Shaping a nanobody to a helical face of an IS200/IS605 family transposase

A phenylalanine at the end of a helix, directly after an aspartate, is the most distinctive residue of the site considered here on an IS200/IS605 family transposase from Aeromonas caviae. The site also takes in a short loop and a second helix bearing small and aliphatic side chains and an arginine. The binder is a nanobody, numbered sequentially along its chain rather than by an antibody scheme. Every structure and effect on binding described here is a prediction, presumably a reasonable one, and none has been measured.

The target sequence is: SRHAAYALHVHLVFITKYRKPILGDLHHASFSQCAAEVCRDFGAELKECDGEADHVHMLIEYAPTVQLSVLVISLKAVTSRRLRYDFLDLRGAYSKPVLWT

The starting nanobody is: QVQLVESGGGLVQAGGSLRLSCAASGRTSSILVRGWFRQAPGKEREFVAVVLTEYGDTDYAHSVKGRFTISRDNAKNTVYLQMNSLKPEDTAVYYCAVFKRGGSGGIENYWGQGTQVTVSS

This is the structural model for those sequences.
């Protein structure tokens, strides 16, 4: 129905810059918490979050009114800054203040 | 609570350039993201470019990468869109937008009135 609310879903993959295999279990847990908070700020929901040493995969449910481009840039910027603040090994992995491609 | 005023639109020949400006006023603290969107006749509004206010990170629609550059001047509460190598398919009304954290914890979207850009072949 055109009057029904629709939930959209997107799979996002953030890959570490240069695909460095630097993400461990504590980094993934921190990422997941941070990404969930950002999603909630946008009226979206982080449904799944997993990955390997060189990437994070997210399944995000969001309303049609959410500007996906804004959500994605916010997720990248906030998670990069939070993880690099919390983990010295991630700060030391790159010469610039960067985490994702 | 946020007022947006766009300027810089107009008519230009293909291959030409325009620079759009959008000044924000009102309650501009807590603006997180600034951007440009556009709407051609009969089409849905589409993303063009965004910039993070604090960090300066940018992103672009694929169709404008390499031709358009977004920038901001936080002191003037202004965002710019430099449009080079313009094509007829860039013809649209260009809207400035800001995305600000609201008091209730969500994101509030504010839109300008739009400025027409027409690219003739």

The model cannot place this starting design on the target with confidence. Each round mutates the current lead and compares the result with it.

The first round combines V33L in CDR1 with G106A in CDR3, and predicted binding is weaker. Both mutations add a little nonpolar bulk, but with neither design reliably placed, contacts cannot explain the decline. The starting design remains the current lead.

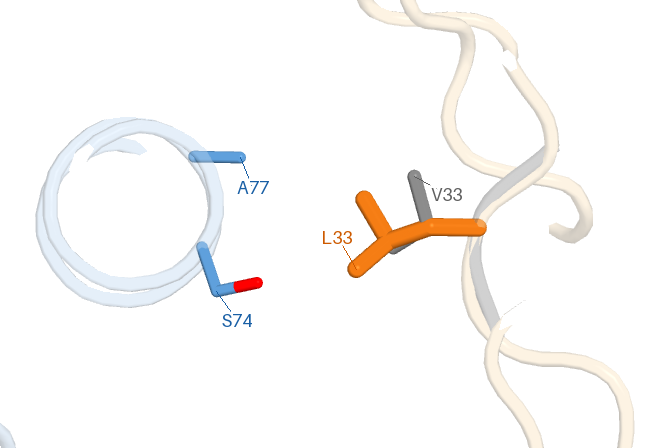
V33L near target Ser74 and Ala77, with the old side chain in gray, the new one in orange and target residues in blue. In every panel, a dashed line is a polar contact in that particular model; the discussion ignores those that don't recur across predictions.

The second round makes Y55F in CDR2 and G105P in CDR3, and computed binding goes up. A credible pose now appears, with the binder's Phe55 against target Arg81 and its Pro105 grazing target Arg40 and Asp41. An aromatic ring suits the long stem and flat charged head of arginine, while proline may stiffen the loop. Either could be responsible, and both are carried forward.

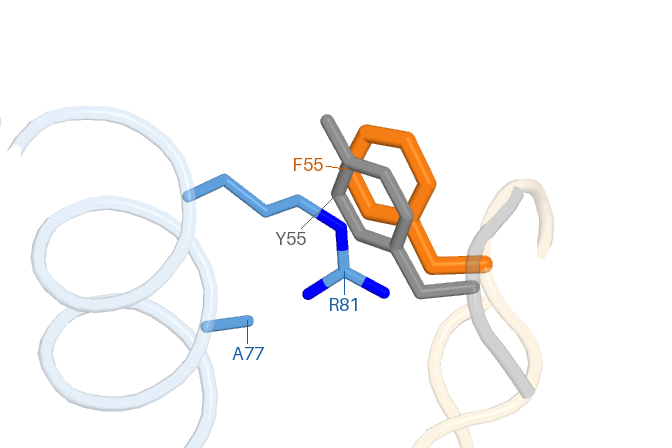
Y55F beside target Ala77 and Arg81.

With F55Q and D59V in CDR2 and I107F in CDR3, the third round yields a much poorer predicted binder. In the current lead these positions touch target Arg81, Ile73 and Phe42, respectively, whereas the variant has no dependable pose. Losing the ring at 55 is one plausible cause, and crowding at 107 another.

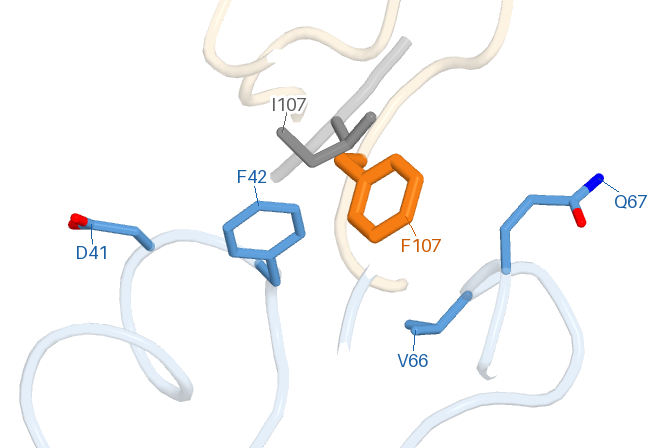
I107F with target Asp41, Phe42, Val66 and Gln67.

The fourth round brings R34M in CDR1, D59S in CDR2 and S104A in CDR3, and the design is more likely to bind, by the model. Binder positions 34 and 104 make no persistent target contact before or after. Ser59 rests on target Ile73 as the aspartate did, and a neutral side chain may be easier to bury against that hydrocarbon, although its share of the gain is unknown. All three mutations join the current lead.

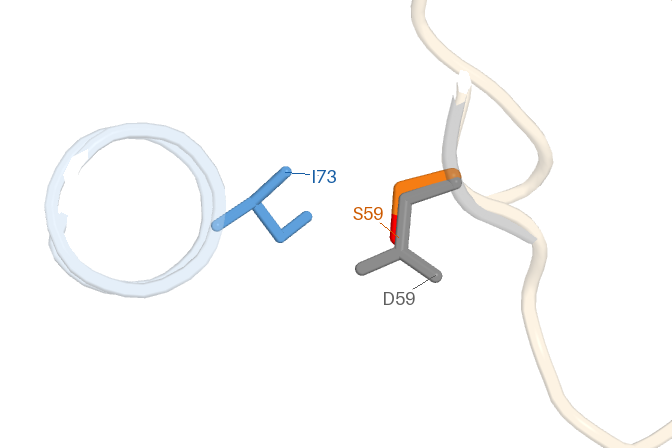
D59S next to target Ile73.

In the fifth round, K100P alone in CDR3 makes predicted binding stronger. The lysine had no lasting contact and the proline only brushes target Asp41, but the surroundings reorganize. The binder's Leu32 and Val33 now meet target Phe42, and its Arg101 settles against Asp41, while its Ile107 leaves Phe42 and its Trp111 leaves target Gln67. Proline restricts the backbone, so it probably helps by shaping the loop. This variant becomes the current lead.

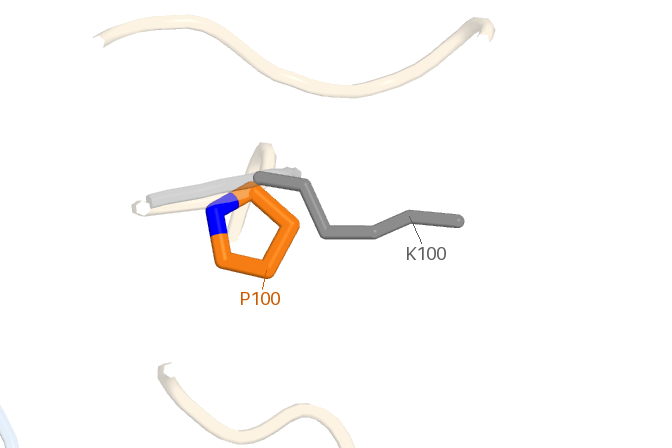
K100P, with no target residue near enough to be drawn.

The sixth round pairs F99S with R101N, both in CDR3, and computed binding falls sharply. In the current lead, Phe99 covers target Gln67 and Val70, and Arg101 forms a salt bridge with target Asp41. Serine cannot fill the space of a ring, nor asparagine supply a charge, and the model no longer settles on a pose.

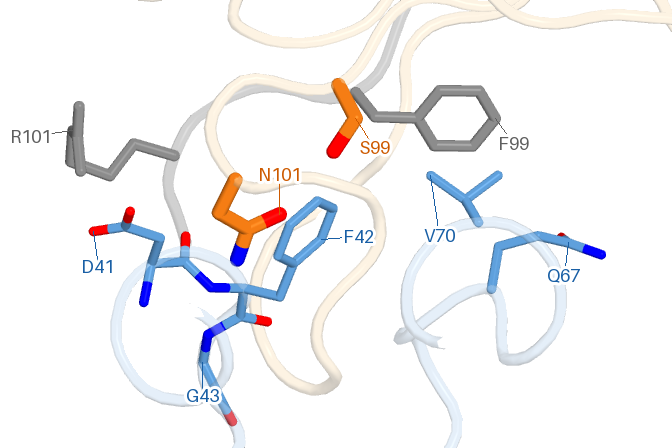
F99S and R101N overlaid on the earlier pose, with target Asp41, Phe42, Gln67 and Val70.

P100K and G102Q, tested in CDR3 in the seventh round, give a poorer predicted binder. The binder's Gly102 had a backbone-to-backbone hydrogen bond with target Asp41, but neither new residue keeps a steady contact. The binder's Ile107 returns to target Phe42 in place of Leu32 and Val33, and its Leu52 leaves target Ser74. The exchange at Phe42 reverses that of the fifth round, supporting the idea that Pro100 organizes this region.

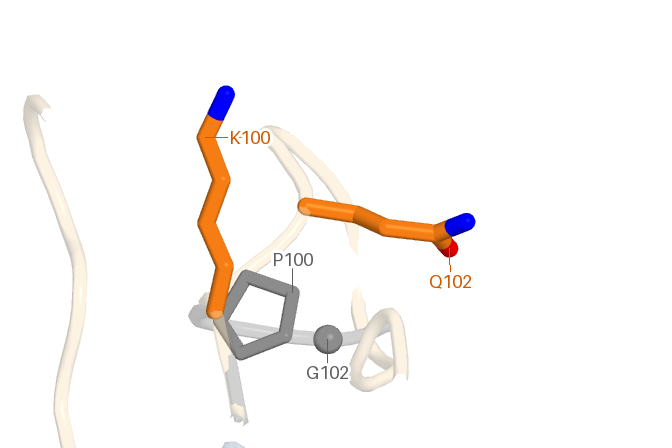
G102Q and P100K, with no target residue near enough to be drawn.

After G102A and N109F in CDR3, the eighth round's design is expected to be a much weaker binder. Its Ala102 keeps the backbone bond and adds contact with target Asp41 and Phe42, though its Val33 loses Phe42. The binder's Asn109 had hydrogen bonded to the backbone of target Thr65, whereas Phe109 merely lies against Thr65 and Val66. The added nonpolar contact may be a poor trade for that bond.

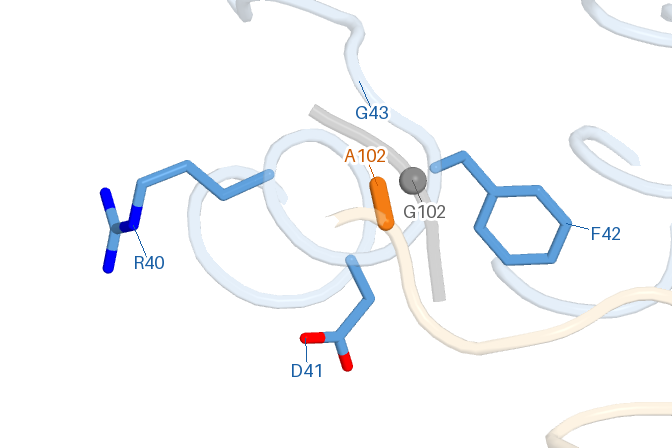
G102A with target Arg40, Asp41, Phe42 and Gly43.

The ninth round tests R101M in CDR3 by itself, and the design is far less likely to bind, by the model. Methionine retains much of arginine's length but cannot form its salt bridge with target Asp41, and no reliable pose remains. This suggests that the charge matters, beyond simple contact along the side chain.

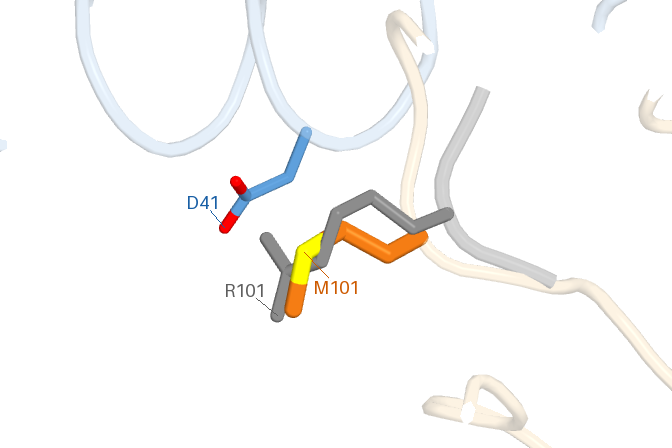
R101M overlaid on the earlier pose, beside target Asp41.

For the tenth round, F55L in CDR2 accompanies F99N and N109T in CDR3, and predicted binding is much weaker. The pose shifts, taking binder position 55 from target Arg81 to Pro97 and Val98. The binder's Asn99 hydrogen bonds to target Asp41 instead of covering Gln67 and Val70, and its Thr109 lacks the bond to target Thr65. Also gone are the contacts of binder Leu32 and Val33 with target Phe42 and the salt bridge from binder Asp57 to target Arg81. The damage is too widespread to assign to one mutation.

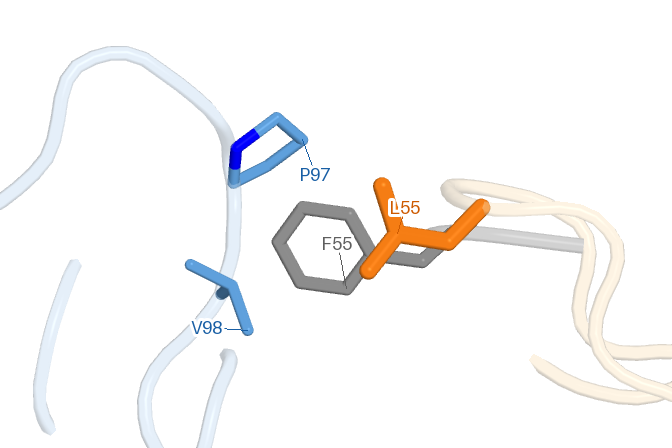
F55L with target Pro97 and Val98.

T53V in CDR2, the eleventh round, leaves computed binding about the same. Neither threonine nor the similarly shaped valine makes sustained contact with the target, so the hydroxyl appears to matter little. The current lead keeps Thr53.

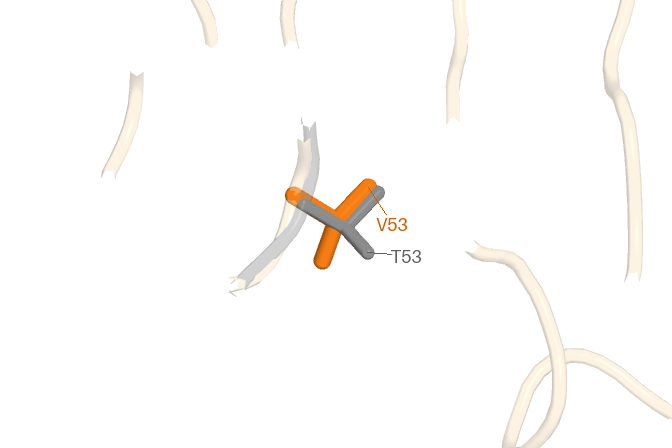
T53V, with no target residue near enough to be drawn.

The twelfth round joins F55L in CDR2 to F99Y and G102F in CDR3, producing a far poorer predicted binder that cannot be placed with confidence. The mutations remove the ring facing target Arg81, add a hydroxyl to the ring on target Gln67 and Val70, and introduce bulk where the binder's backbone bonds to target Asp41. Any of these could unseat the nanobody.

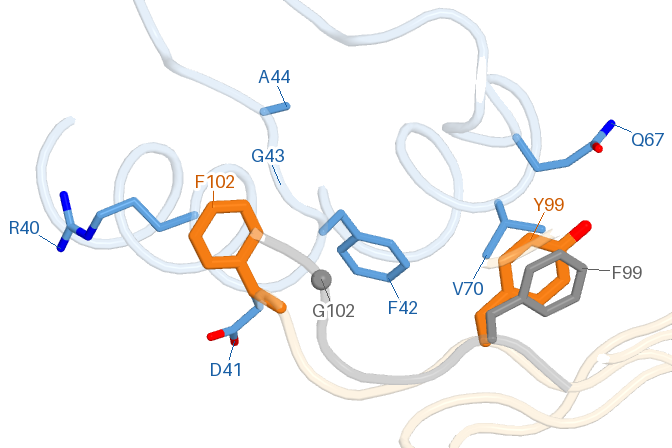
G102F and F99Y overlaid on the earlier pose, with target Asp41, Phe42, Gln67 and Val70.

In the thirteenth round, F55Q in CDR2 and R101K in CDR3 send computed binding steeply down. The binder's Lys101 preserves both the contact and the salt bridge with target Asp41. Its Gln55, however, only skims target Val78 and Arg81, and its Val33 comes off target Phe42. The missing ring is the more visible defect, although lysine is not thereby shown to equal arginine.

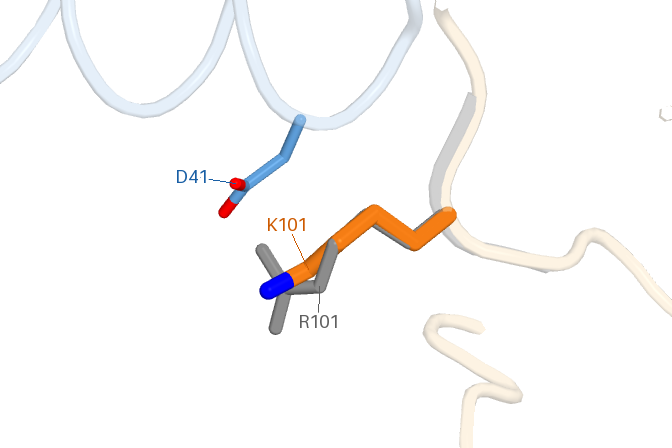
R101K beside target Asp41.

F99H in CDR3 is the sole mutation of the fourteenth round, and the result is expected to be a much weaker binder. The nanobody adopts a different pose, in which His99 lies against target Asp41 rather than Gln67 and Val70. Histidine is aromatic but smaller and more polar than phenylalanine, so this spot seems to need a hydrophobic ring.

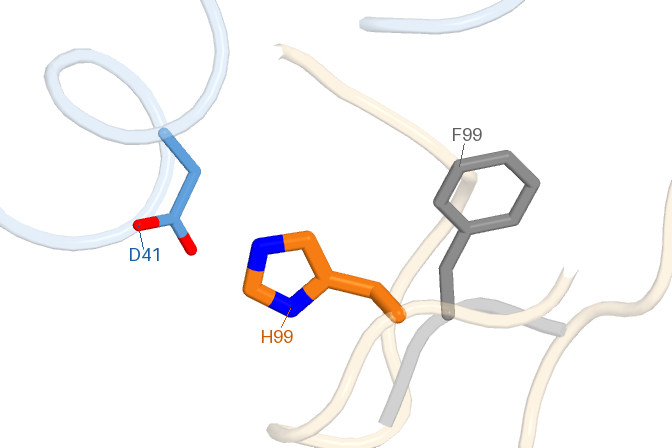
F99H beside target Asp41.

The fifteenth round alters CDR2 with L52S, F55Y and S59L, making the design far less likely to bind, by the model. The original residues touch target Ser74, Arg81 and Ile73, respectively, all along one helix, and the variant has no trustworthy pose. Shrinking one side chain while enlarging two may spoil the fit, but the restored tyrosine cannot be singled out.

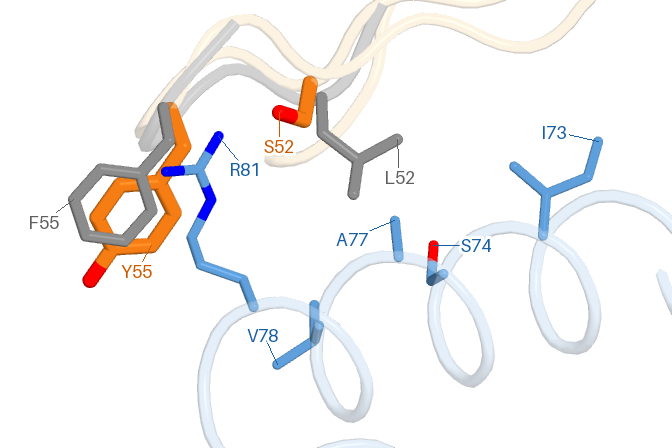
F55Y and L52S overlaid on the earlier pose, with target Ile73, Ser74, Ala77 and Arg81.

With F55V in CDR2 and G102E in CDR3, predicted binding in the sixteenth round is far weaker, and the pose becomes uncertain. Valine offers target Arg81 much less surface than phenylalanine does. Glutamate brings a negative charge to where the glycine backbone bonded to target Asp41, which could add repulsion.

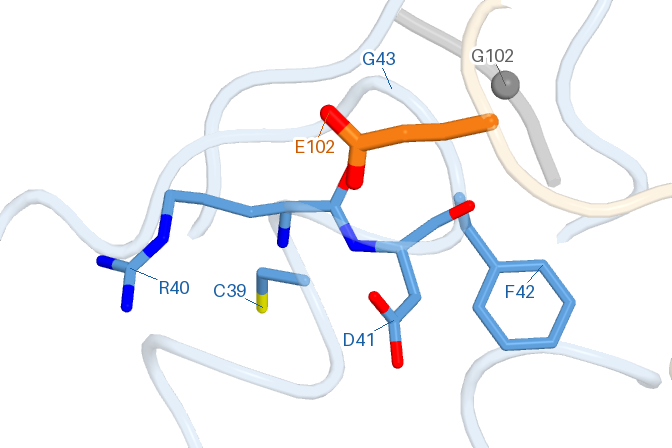
G102E overlaid on the earlier pose, with target Arg40, Asp41 and Phe42.

The seventeenth round isolates F55S in CDR2, and computed binding drops a long way. Serine scarcely reaches target Arg81. The binder's Asp57 also loses contact with target Ala77, and its Asn109 loses the bond to target Thr65 across the site. The phenyl ring therefore appears to steady more than its immediate neighborhood.

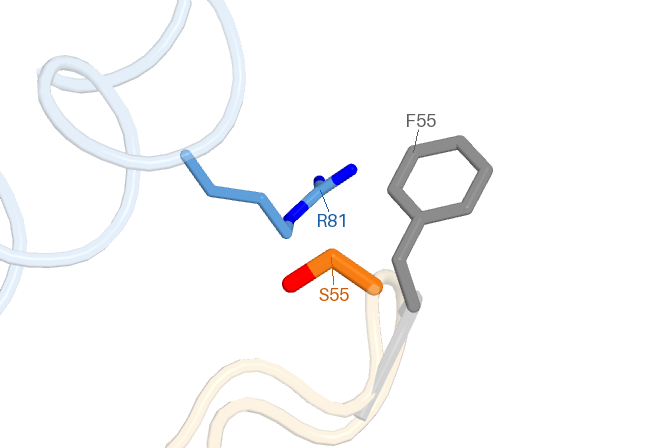
F55S beside target Arg81.

N109V in CDR3, the eighteenth round, gives a much poorer predicted binder. Valine cannot hydrogen bond through its side chain to the backbone of target Thr65, and only grazes target Gln67. The binder's Glu108 now bonds to Thr65 and touches Val66, and its Phe99 reaches target Phe42, while its Leu52 leaves target Ser74. The new contacts apparently do not compensate, which points to the value of the asparagine's amide.

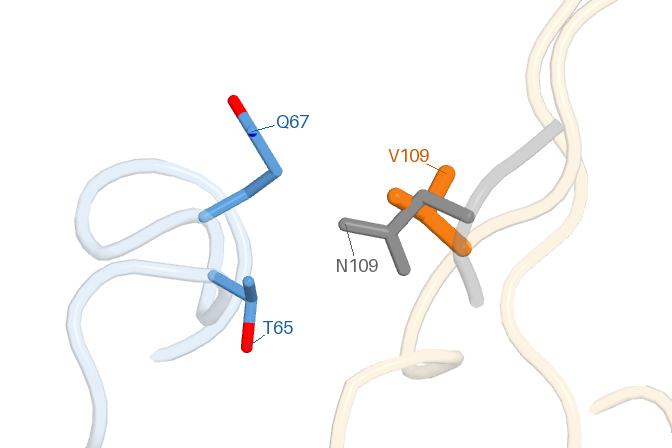
N109V with target Thr65 and Gln67.

The nineteenth round combines V33Q in CDR1, D57V in CDR2 and F99M in CDR3, and the design is expected to be a far weaker binder. In the current lead, Val33 meets target Phe42 and Val70, Asp57 touches target Ala77 and pairs with Arg81, and Phe99 covers target Gln67 and Val70. The variant has no convincing pose, plausibly because it disturbs the hydrophobic center and removes a salt bridge at once.

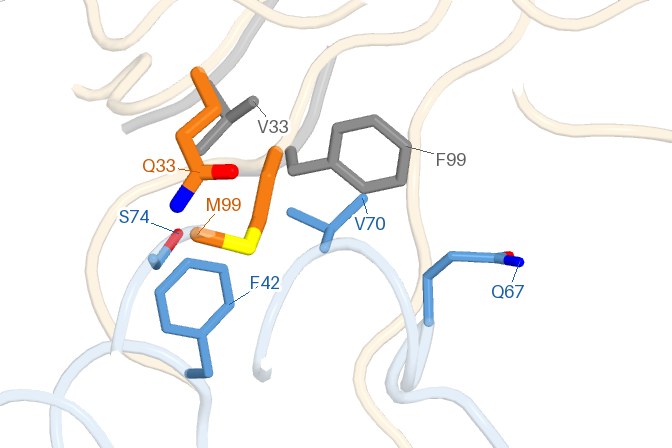
F99M and V33Q overlaid on the earlier pose, with target Phe42, Gln67, Val70 and Ser74.

The best design overall is that of the fifth round, carrying R34M, Y55F, D59S, K100P, S104A and G105P. It is a far better predicted binder than the start, although its modelled interface is only moderately confident.

Its sequence is: QVQLVESGGGLVQAGGSLRLSCAASGRTSSILVMGWFRQAPGKEREFVAVVLTEFGDTSYAHSVKGRFTISRDNAKNTVYLQMNSLKPEDTAVYYCAVFPRGGAPGIENYWGQGTQVTVSS

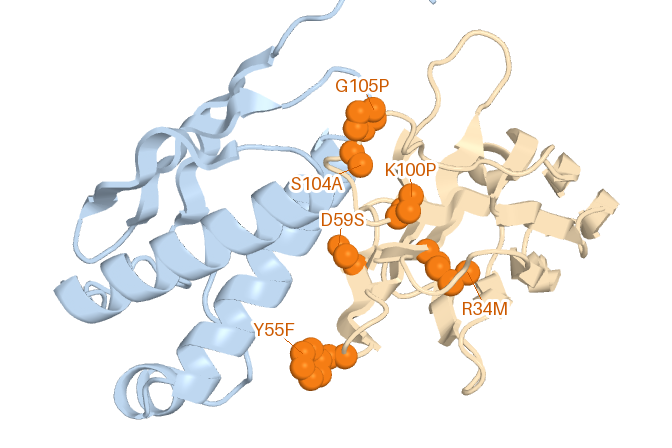
The final complex, with the target in pale blue, the binder in pale orange and side chains that differ from the start as orange spheres.

For this target, the predictions favor a hydrophobic center bordered by specific polar partners. Target Phe42, Gln67 and Val70 are covered by the binder's Leu32, Val33, framework Phe37 and Phe99, where even histidine is a poor substitute. Target Ile73 meets the binder's framework Phe47, Val50 and Ser59, and target Ser74 meets Leu52, although none of these is tested alone. Target Arg81 is best served by a phenyl ring at binder position 55, with Asp57 supplying a salt bridge. Target Asp41 calls for a positive side chain at binder position 101, arginine being the best supported, and bonds to the backbone of Gly102 in a loop probably shaped by Pro100. The backbone of target Thr65 favors the binder's Asn109.

The predictions argue against giving up phenylalanine at binder position 55 or 99, neutralizing 101, or placing a nonpolar side chain at 109. Replacing Gly102 also looks risky, though it is only tried alongside other mutations. Extra contacts are no reason to accept a mutation that sacrifices these pairings.